The target is peptide methionine sulfoxide reductase MsrB from Gammaproteobacteria.

Target sequence: MSKDGWKGPLSEAAEAVTQQGATERPFSGQYLYEEGQGTYHCVVCGQALFLSDSKFDAGCGWPSFFEAASPGAIRYLQDNSHGMVRVEIRCSQCDAHLGHVFDDGPAPTHKRYCLNSVAMDFEPA

Starting antibody Fv, with heavy (HC) and light (LC) chains each numbered sequentially: VH: QVQLKESGPGLVAPSQSLSITCTVSGFSLTDHLFHWVRQPPGKGLEWLGMMLLGDKTSYNSALKSRLSISKDNSKSQVFLKMNSLQTDDTAMYYCASEDIYTLVPIEYWGQGTSVTVSS VL: DIVMTQSPSSLAMSVGQKVTMNCKSSQSLLHSDVNVNFLAWYQQKPGQSPKLLIYFASIRHSGVPDRFIGSGSGTDFTLTISSVEAEDLADYFCQQAPGATMTFGGGTKVEIK

This is the structural model for those sequences.
Amino acid sequence: MSKDGWKGPLSEAAEAVTQQGATERPFSGQYLYEEGQGTYHCVVCGQALFLSDSKFDAGCGWPSFFEAASPGAIRYLQDNSHGMVRVEIRCSQCDAHLGHVFDDGPAPTHKRYCLNSVAMDFEPA
Amino acid sequence: QVQLKESGPGLVAPSQSLSITCTVSGFSLTDHLFHWVRQPPGKGLEWLGMMLLGDKTSYNSALKSRLSISKDNSKSQVFLKMNSLQTDDTAMYYCASEDIYTLVPIEYWGQGTSVTVSS
Amino acid sequence: DIVMTQSPSSLAMSVGQKVTMNCKSSQSLLHSDVNVNFLAWYQQKPGQSPKLLIYFASIRHSGVPDRFIGSGSGTDFTLTISSVEAEDLADYFCQQAPGATMTFGGGTKVEIK
Repeated sequence: MSKDGWKGPLSEAAEAVTQQGATERPFSGQYLYEEGQGTYHCVVCGQALFLSDSKFDAGCGWPSFFEAASPGAIRYLQDNSHGMVRVEIRCSQCDAHLGHVFDDGPAPTHKRYCLNSVAMDFEPA
Repeated sequence: QVQLKESGPGLVAPSQSLSITCTVSGFSLTDHLFHWVRQPPGKGLEWLGMMLLGDKTSYNSALKSRLSISKDNSKSQVFLKMNSLQTDDTAMYYCASEDIYTLVPIEYWGQGTSVTVSS
Repeated sequence: DIVMTQSPSSLAMSVGQKVTMNCKSSQSLLHSDVNVNFLAWYQQKPGQSPKLLIYFASIRHSGVPDRFIGSGSGTDFTLTISSVEAEDLADYFCQQAPGATMTFGGGTKVEIK
């Protein structure tokens, strides 16, 4: 049995990431090199998470953004796994795991939101 | 149970093109990455390239101009095409795969198919 | 592209001896976002396809015996077989993986005397 998302059943990978906290393989994701204008929605519930205007190439292997679509879109949790302290990010509406945020991003926010592509659904403008 | 099986021409004349088919069973093509790797007789492994999500590809930079990787989801098949073969392209050619969400690198390998380039 | 260099190219050992082989990368394989090294080791027995032994430099794949020990970080990595067995006759390859491109090392051939 699979979980349904915003636009139908989640893929096995999307379910593993959003529901079980798995990490998408670096340099593999559908949206890593996406350059089009539009909105990145939570694949589970459809909440707007990020706008293309904040997307940048971080070279880390995952899609990266310097700010969320709105202040309340993202829920933040401390993550102590892998012998390091990171900040996990989740969809604030449905609690789907999205990825992590780091403090080494570009101006204006100096934040790098690092997202799993399979956790998002891109809606072109 | 996951299985990968390569099917190729066996013998190819120099300057001709190679086409190899990898038939996949036991999982969906949409949640996996597929790689092609070759091994000349008595030599090491050489990564040729992979099919990424969104129908993108990544290739060994030294061979990129001669390589094309594609897939057909409805037939559960992944394809390798290589142009302008020479005798030093003689090798065992492997299809291999990995999941996109476990971070375990190439985990599943086919048996390989032998390709000899000779006149 | 990242260049992977293995040494020695071959070695021969008696059953029960310790085998050590090295792999060096031209760039660091440590990814800071996840604090792991993207380095894998494969075993290829004669006439067989490669099998994954180790990933993240030190994590044994399912079913791999405890005698296989991966270590190292950054650019320098080691595969150790703590007490070699006759069935360990194989070629061993390191690979920079996962990555945008993925390079194998040249291999180390292990023979059993």

All structures and outcomes below are computed predictions, and none has been confirmed by experiment.

## Mutant 1: HC 33 and 98

HC Leu33His + HC Glu98Asp is predicted to destabilize the complex severely relative to the starting design, which remains the template. In the template, HC Leu33 rests against target Arg25 and Ser28, while HC Glu98 forms a salt bridge with Arg25. The mutant cannot be placed reliably, so any disruption around this arginine is only an inference.

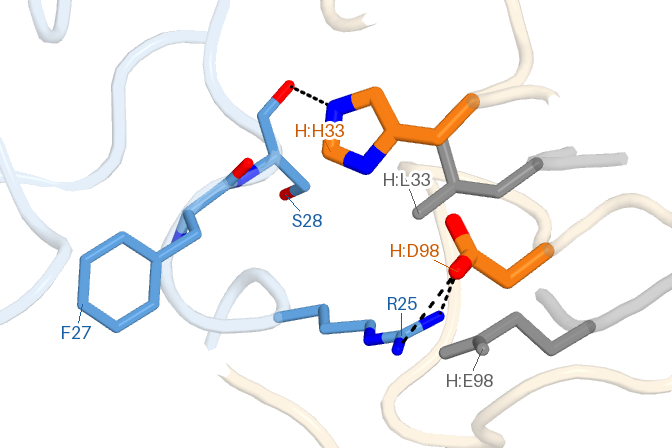
HC Leu33His + HC Glu98Asp near target Arg25, Phe27 and Ser28, with old side chains gray, new ones orange and target residues blue. Each close-up shows one of several predicted models, with close polar atoms joined by dashes; some don't hold up in repeat predictions, and the text doesn't count them.

## Mutant 2: HC 31 and 101, LC 34

HC Asp31Gly + HC Tyr101Arg + LC Val34Ala is predicted to bind far worse. HC Asp31 and Tyr101 both engage target Glu12 and Ala13, whereas their replacements make no lasting contact; LC 34 is peripheral either way. The antibody shifts and HC Glu98 stops packing against target Arg25, which may outweigh any relief from removing an acid near Glu12.

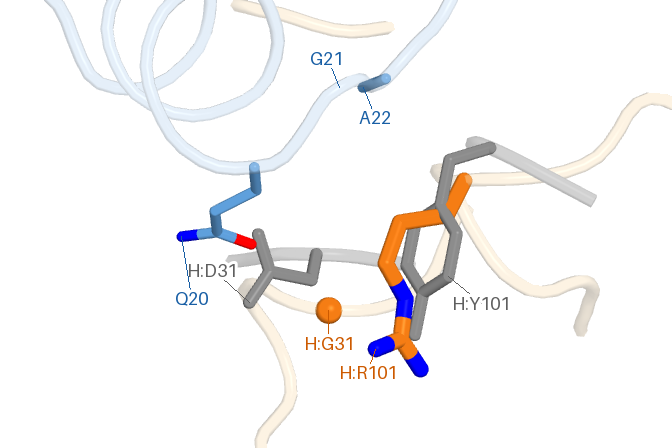
HC Tyr101Arg + HC Asp31Gly near target Gln20, Gly21 and Ala22, with the template overlaid on the new pose.

## Mutant 3: HC 31 and 100

With HC Asp31Lys + HC Ile100Met, predicted binding is much weaker. Lysine might be expected to complement target Glu12, but no dependable pose emerges. The template's HC Asp31 hydrogen-bonds to the target Ala13 backbone, and HC Ile100 lies against that alanine; either change could disturb this patch.

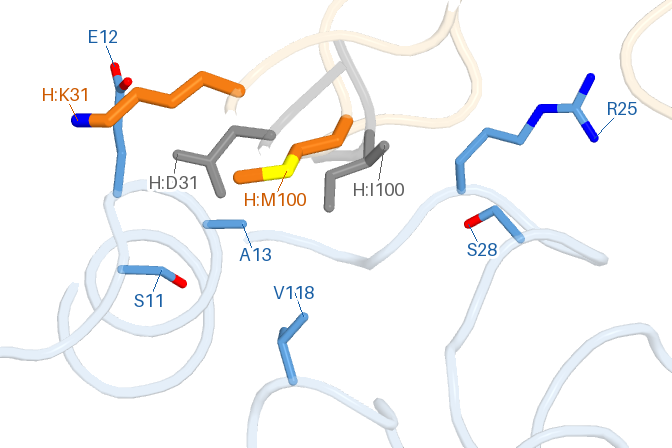
HC Ile100Met + HC Asp31Lys overlaid on the template pose, near target Glu12, Ala13 and Arg25.

## Mutant 4: LC 33 and 38

LC Asp33Ser + LC Phe38Ile is predicted to be very harmful. In the template's CDR-L1, Asp33 pairs with target Arg112, contacts Phe102 and hydrogen-bonds through its backbone to Arg86, while LC Phe38 covers target Pro26. The mutant gives up both a charge and an aromatic face, and its placement is uncertain.

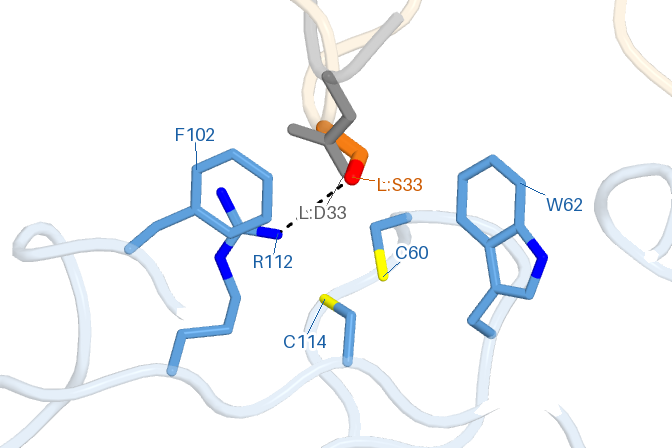
LC Asp33Ser near target Trp62, Phe102 and Arg112.

## Mutant 5: HC 33 and LC 33

HC Leu33Val + LC Asp33Tyr is predicted to bind much more weakly. The shorter valine keeps target Arg25 but loses Ser28. The tyrosine settles against target Trp62, Phe102 and Cys114, at the cost of the bonds to Arg112 and Arg86. The pose moves, and the added aromatic packing apparently cannot compensate.

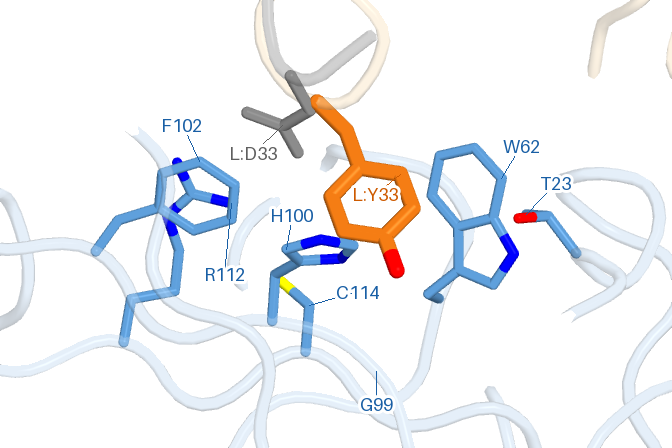
LC Asp33Tyr near target Trp62, Phe102, Arg112 and Cys114.

## Mutant 6: LC 33 and 102

Predicted binding falls sharply with LC Asp33Phe + LC Met102Tyr. Phenylalanine cannot pair with target Arg112, and tyrosine adds bulk where LC Met102 only grazes target Arg25. Without a trustworthy pose, the two effects remain speculative.

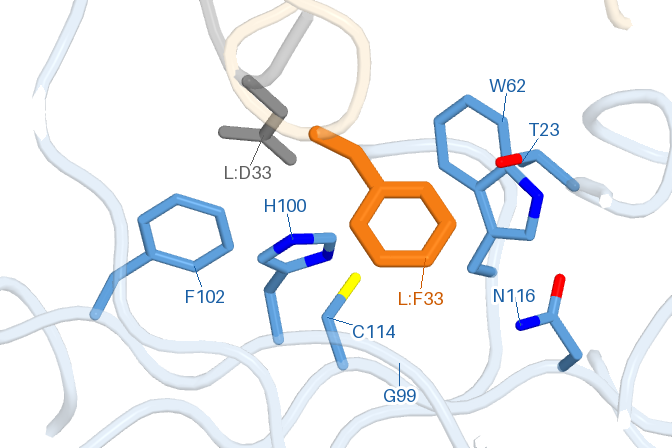
LC Asp33Phe near target Trp62, His100 and Phe102.

## Mutant 7: HC 98 and 103

HC Glu98Lys + HC Leu103His is predicted to destabilize the complex greatly. Both original CDR-H3 residues contact target Arg25, and the leucine also meets Thr23. No reliable arrangement is found, plausibly because a positive charge replaces the arginine's acidic partner while a nonpolar neighbor turns polar.

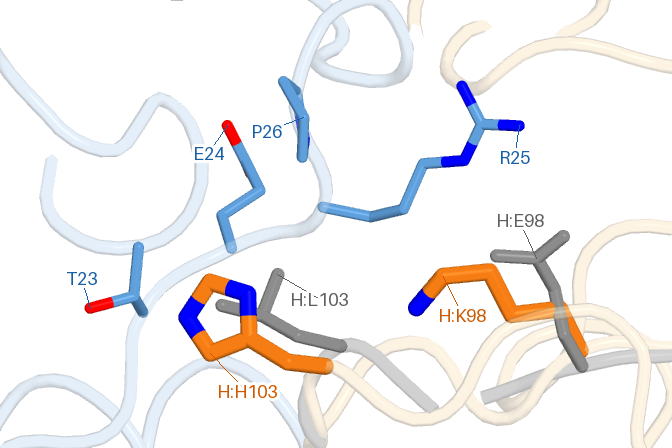
HC Leu103His + HC Glu98Lys overlaid on the template pose, near target Thr23, Glu24 and Arg25.

## Mutant 8: HC 53 and 102

HC Leu53Pro + HC Thr102Ser is predicted to bind better and becomes the template. In CDR-H2, proline exchanges a backbone hydrogen bond with target Ser28 for packing against the same residue, and its ring may stiffen the loop. HC 102 only brushes target Thr23 before and after. The contacts point to the proline, although neither change is tested alone.

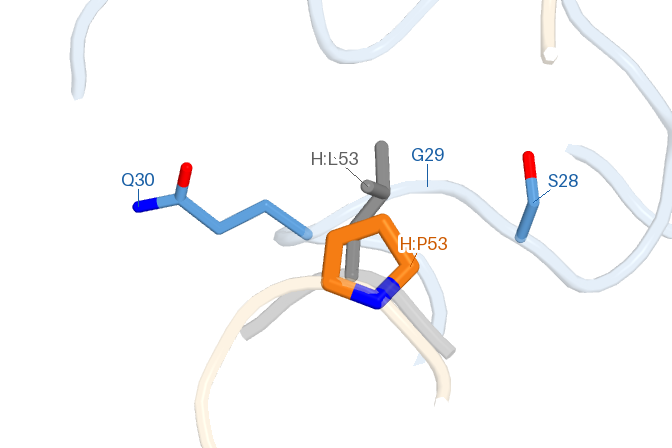
HC Leu53Pro beside target Ser28, Gly29 and Gln30.

## Mutant 9: HC 52, LC 31 and 98

HC Leu52Met + LC His31Asn + LC Pro98Val is predicted to bind more tightly, and all three changes enter the template. The flexible methionine packs against target Phe27 and Tyr33, where leucine made little contact. LC Asn31 keeps target Trp62 but loses Cys60, and LC Val98 largely withdraws from target Arg25 and Pro26.

The antibody also repositions. HC Lys56, Ile100 and Tyr101 gain contacts with target Tyr33, Gln30 and Ser11, respectively, and HC Asp31 leaves the like-charged target Glu12. The benefit may lie in this rearrangement as a whole.

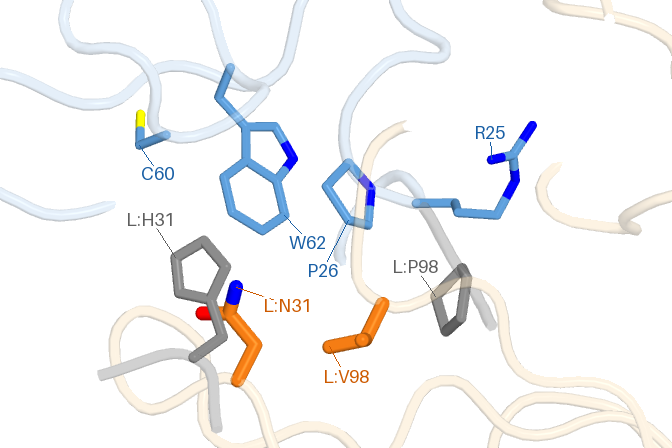
LC His31Asn + LC Pro98Val near target Arg25, Pro26, Cys60 and Trp62.

## Mutant 10: HC 56 and 101, LC 38

HC Lys56Ile + HC Tyr101Gly + LC Phe38Tyr is predicted to bind far worse than the new template. HC Ile56 still meets target Tyr33, but glycine forfeits the hydrogen bonds of HC Tyr101 to target Gln30 and Ala13, along with its packing on Ser11. LC Tyr38 loses target Trp62, and HC Met52 loses Phe27. Removing the CDR-H3 tyrosine is a likely contributor.

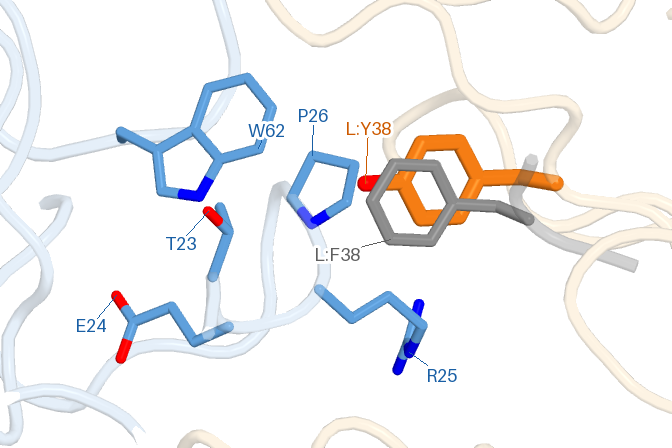
LC Phe38Tyr near target Arg25, Pro26 and Trp62.

## Mutant 11: HC 33 and 102, LC 33

For HC Leu33Ser + HC Ser102Trp + LC Asp33Gly, predicted binding is far weaker. The antibody adopts a different pose, with HC Trp102 against target Thr23 and Glu24. HC Ser33 lets go of target Ser28, and LC Gly33 offers target Arg112 a backbone hydrogen bond in place of a salt bridge, probably a poor exchange.

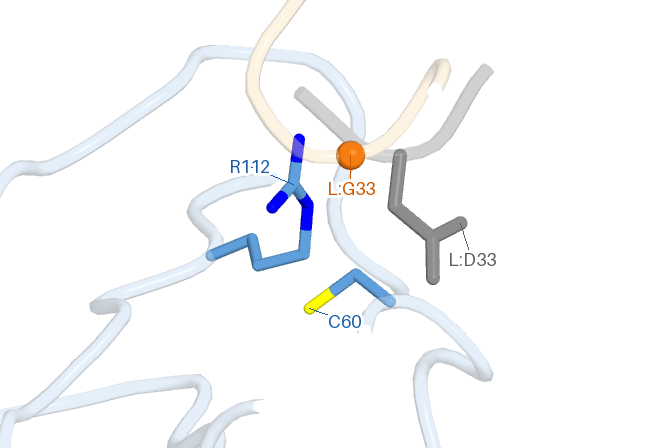
LC Asp33Gly near target Cys60 and Arg112, with the template overlaid on the new pose.

## Mutant 12: HC 98 and 104

HC Glu98Asp + HC Val104Pro is predicted to be strongly harmful. The salt bridge to target Arg25 survives, and HC 104, previously out of contact, gains a backbone hydrogen bond to it. However, the pose shifts, separating HC Met52 from target Phe27 and Tyr33, and HC Pro53 from Ser28. The shorter acid may keep its partner at the expense of CDR-H2 packing.

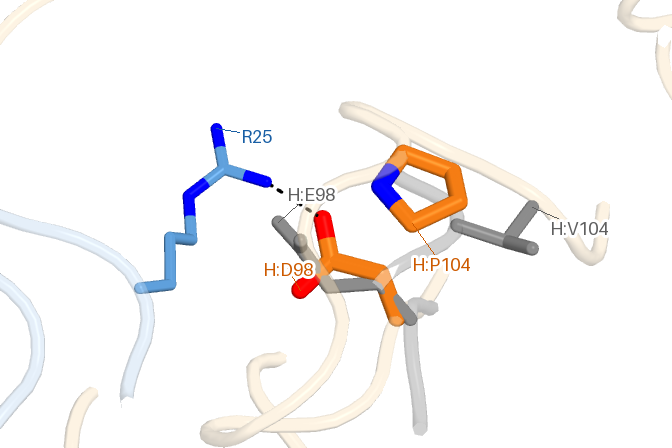
HC Glu98Asp + HC Val104Pro at target Arg25, with the template overlaid on the new pose.

## Mutant 13: LC 32, 33 and 97

LC Ser32Gly + LC Asp33Ala + LC Ala97Ser is predicted to destabilize the complex markedly, and no convincing pose results. LC Ser32 and Ala97 lie at the margins of the interface, so losing the charge opposite target Arg112 is the simplest explanation, though glycine could also loosen the loop.

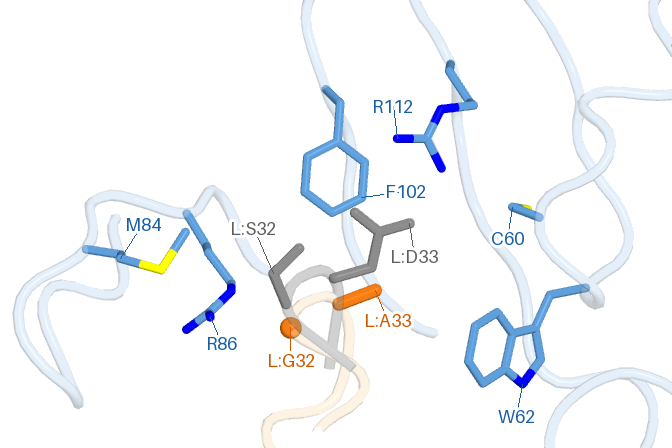
LC Asp33Ala + LC Ser32Gly overlaid on the template pose, near target Met84, Arg86 and Arg112.

## Mutant 14: HC 53, LC 33 and 99

HC Pro53Glu + LC Asp33Glu + LC Gly99Val is predicted to bind much worse. LC Glu33 preserves the aspartate's interactions and adds target Cys60 and Trp62, while LC 99 still only skims target Phe27. HC Glu53 regains the backbone bond to target Ser28 but brings a negative charge near Glu24. This repulsion may contribute, as may HC Tyr101 losing target Ser11 and Gln30.

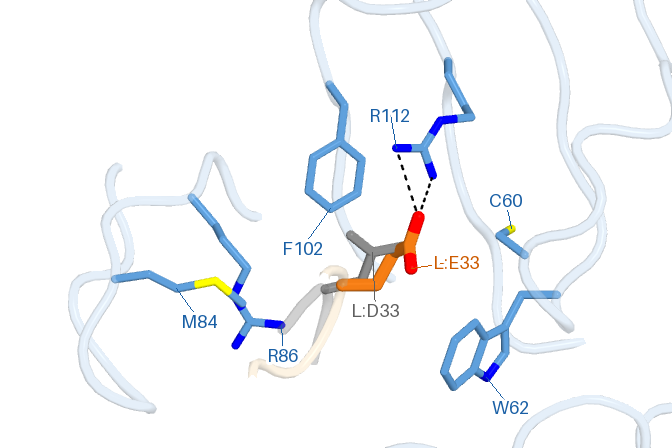
LC Asp33Glu near target Trp62, Arg86, Phe102 and Arg112.

## Mutant 15: HC 33 and LC 32

Predicted binding weakens greatly with HC Leu33Tyr + LC Ser32Ile. Tyrosine may crowd target Ser28, where the leucine fits, and isoleucine enlarges a residue at the fringe of target Met84 and Arg86. The placement is too uncertain to establish a cause.

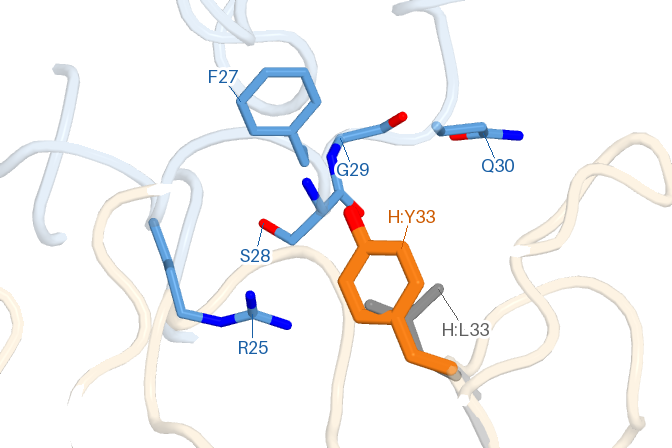
HC Leu33Tyr overlaid on the template pose, near target Arg25, Phe27 and Ser28.

## Mutant 16: HC 98 and LC 102

HC Glu98Asp + LC Met102Trp is predicted to bind far more weakly. Both positions keep their contacts with target Arg25, yet the antibody shifts, returning HC Asp31 to the vicinity of target Glu12. The CDR-H2 losses match those of mutant 12, which suggests, without proving, that the shared aspartate is responsible.

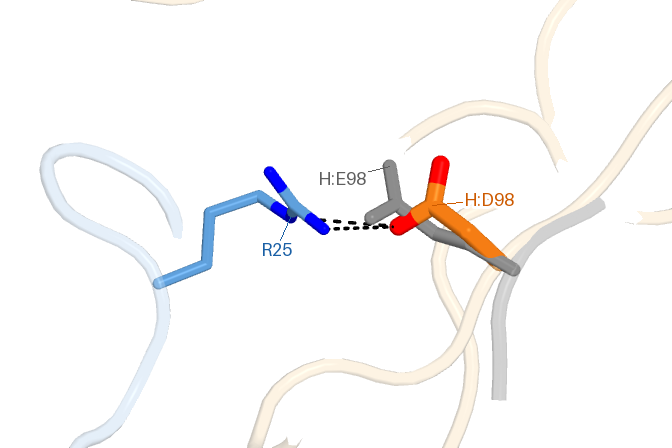
HC Glu98Asp at target Arg25, with the template overlaid on the new pose.

## The resulting design

The best design is mutant 9, carrying HC Leu52Met + HC Leu53Pro + HC Thr102Ser + LC His31Asn + LC Pro98Val. It is predicted to bind far better than the starting design, with a confidently modelled interface.

Final sequence: VH: QVQLKESGPGLVAPSQSLSITCTVSGFSLTDHLFHWVRQPPGKGLEWLGMMMPGDKTSYNSALKSRLSISKDNSKSQVFLKMNSLQTDDTAMYYCASEDIYSLVPIEYWGQGTSVTVSS VL: DIVMTQSPSSLAMSVGQKVTMNCKSSQSLLNSDVNVNFLAWYQQKPGQSPKLLIYFASIRHSGVPDRFIGSGSGTDFTLTISSVEAEDLADYFCQQAVGATMTFGGGTKVEIK

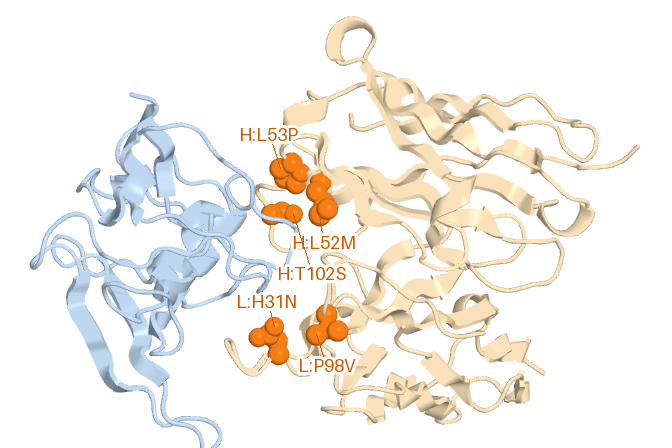
The final complex, with the target pale blue, the antibody pale orange and side chains that differ from the start as orange spheres.

The predictions favor an acidic partner for each of two target arginines: glutamate at HC 98 for Arg25, and aspartate at LC 33 for Arg112. Around these, they favor close packing along the target loop from Pro26 to Tyr33, supplied by LC Phe38 and HC Leu33, Met52 and Pro53. Tyrosine at HC 101 adds packing on target Ser11 and a hydrogen bond to Gln30, while LC Asn31, Val34 and Phe38 cover target Trp62.

Changes disfavored by the predictions include shortening or reversing the HC 98 acid, neutralizing LC 33, replacing HC Leu33 or Tyr101, and placing acids near target Glu12 or Glu24. Because every mutant combines changes, these preferences are inferred. A preserved salt bridge or an extra contact is not enough for stronger predicted binding when packing elsewhere is lost.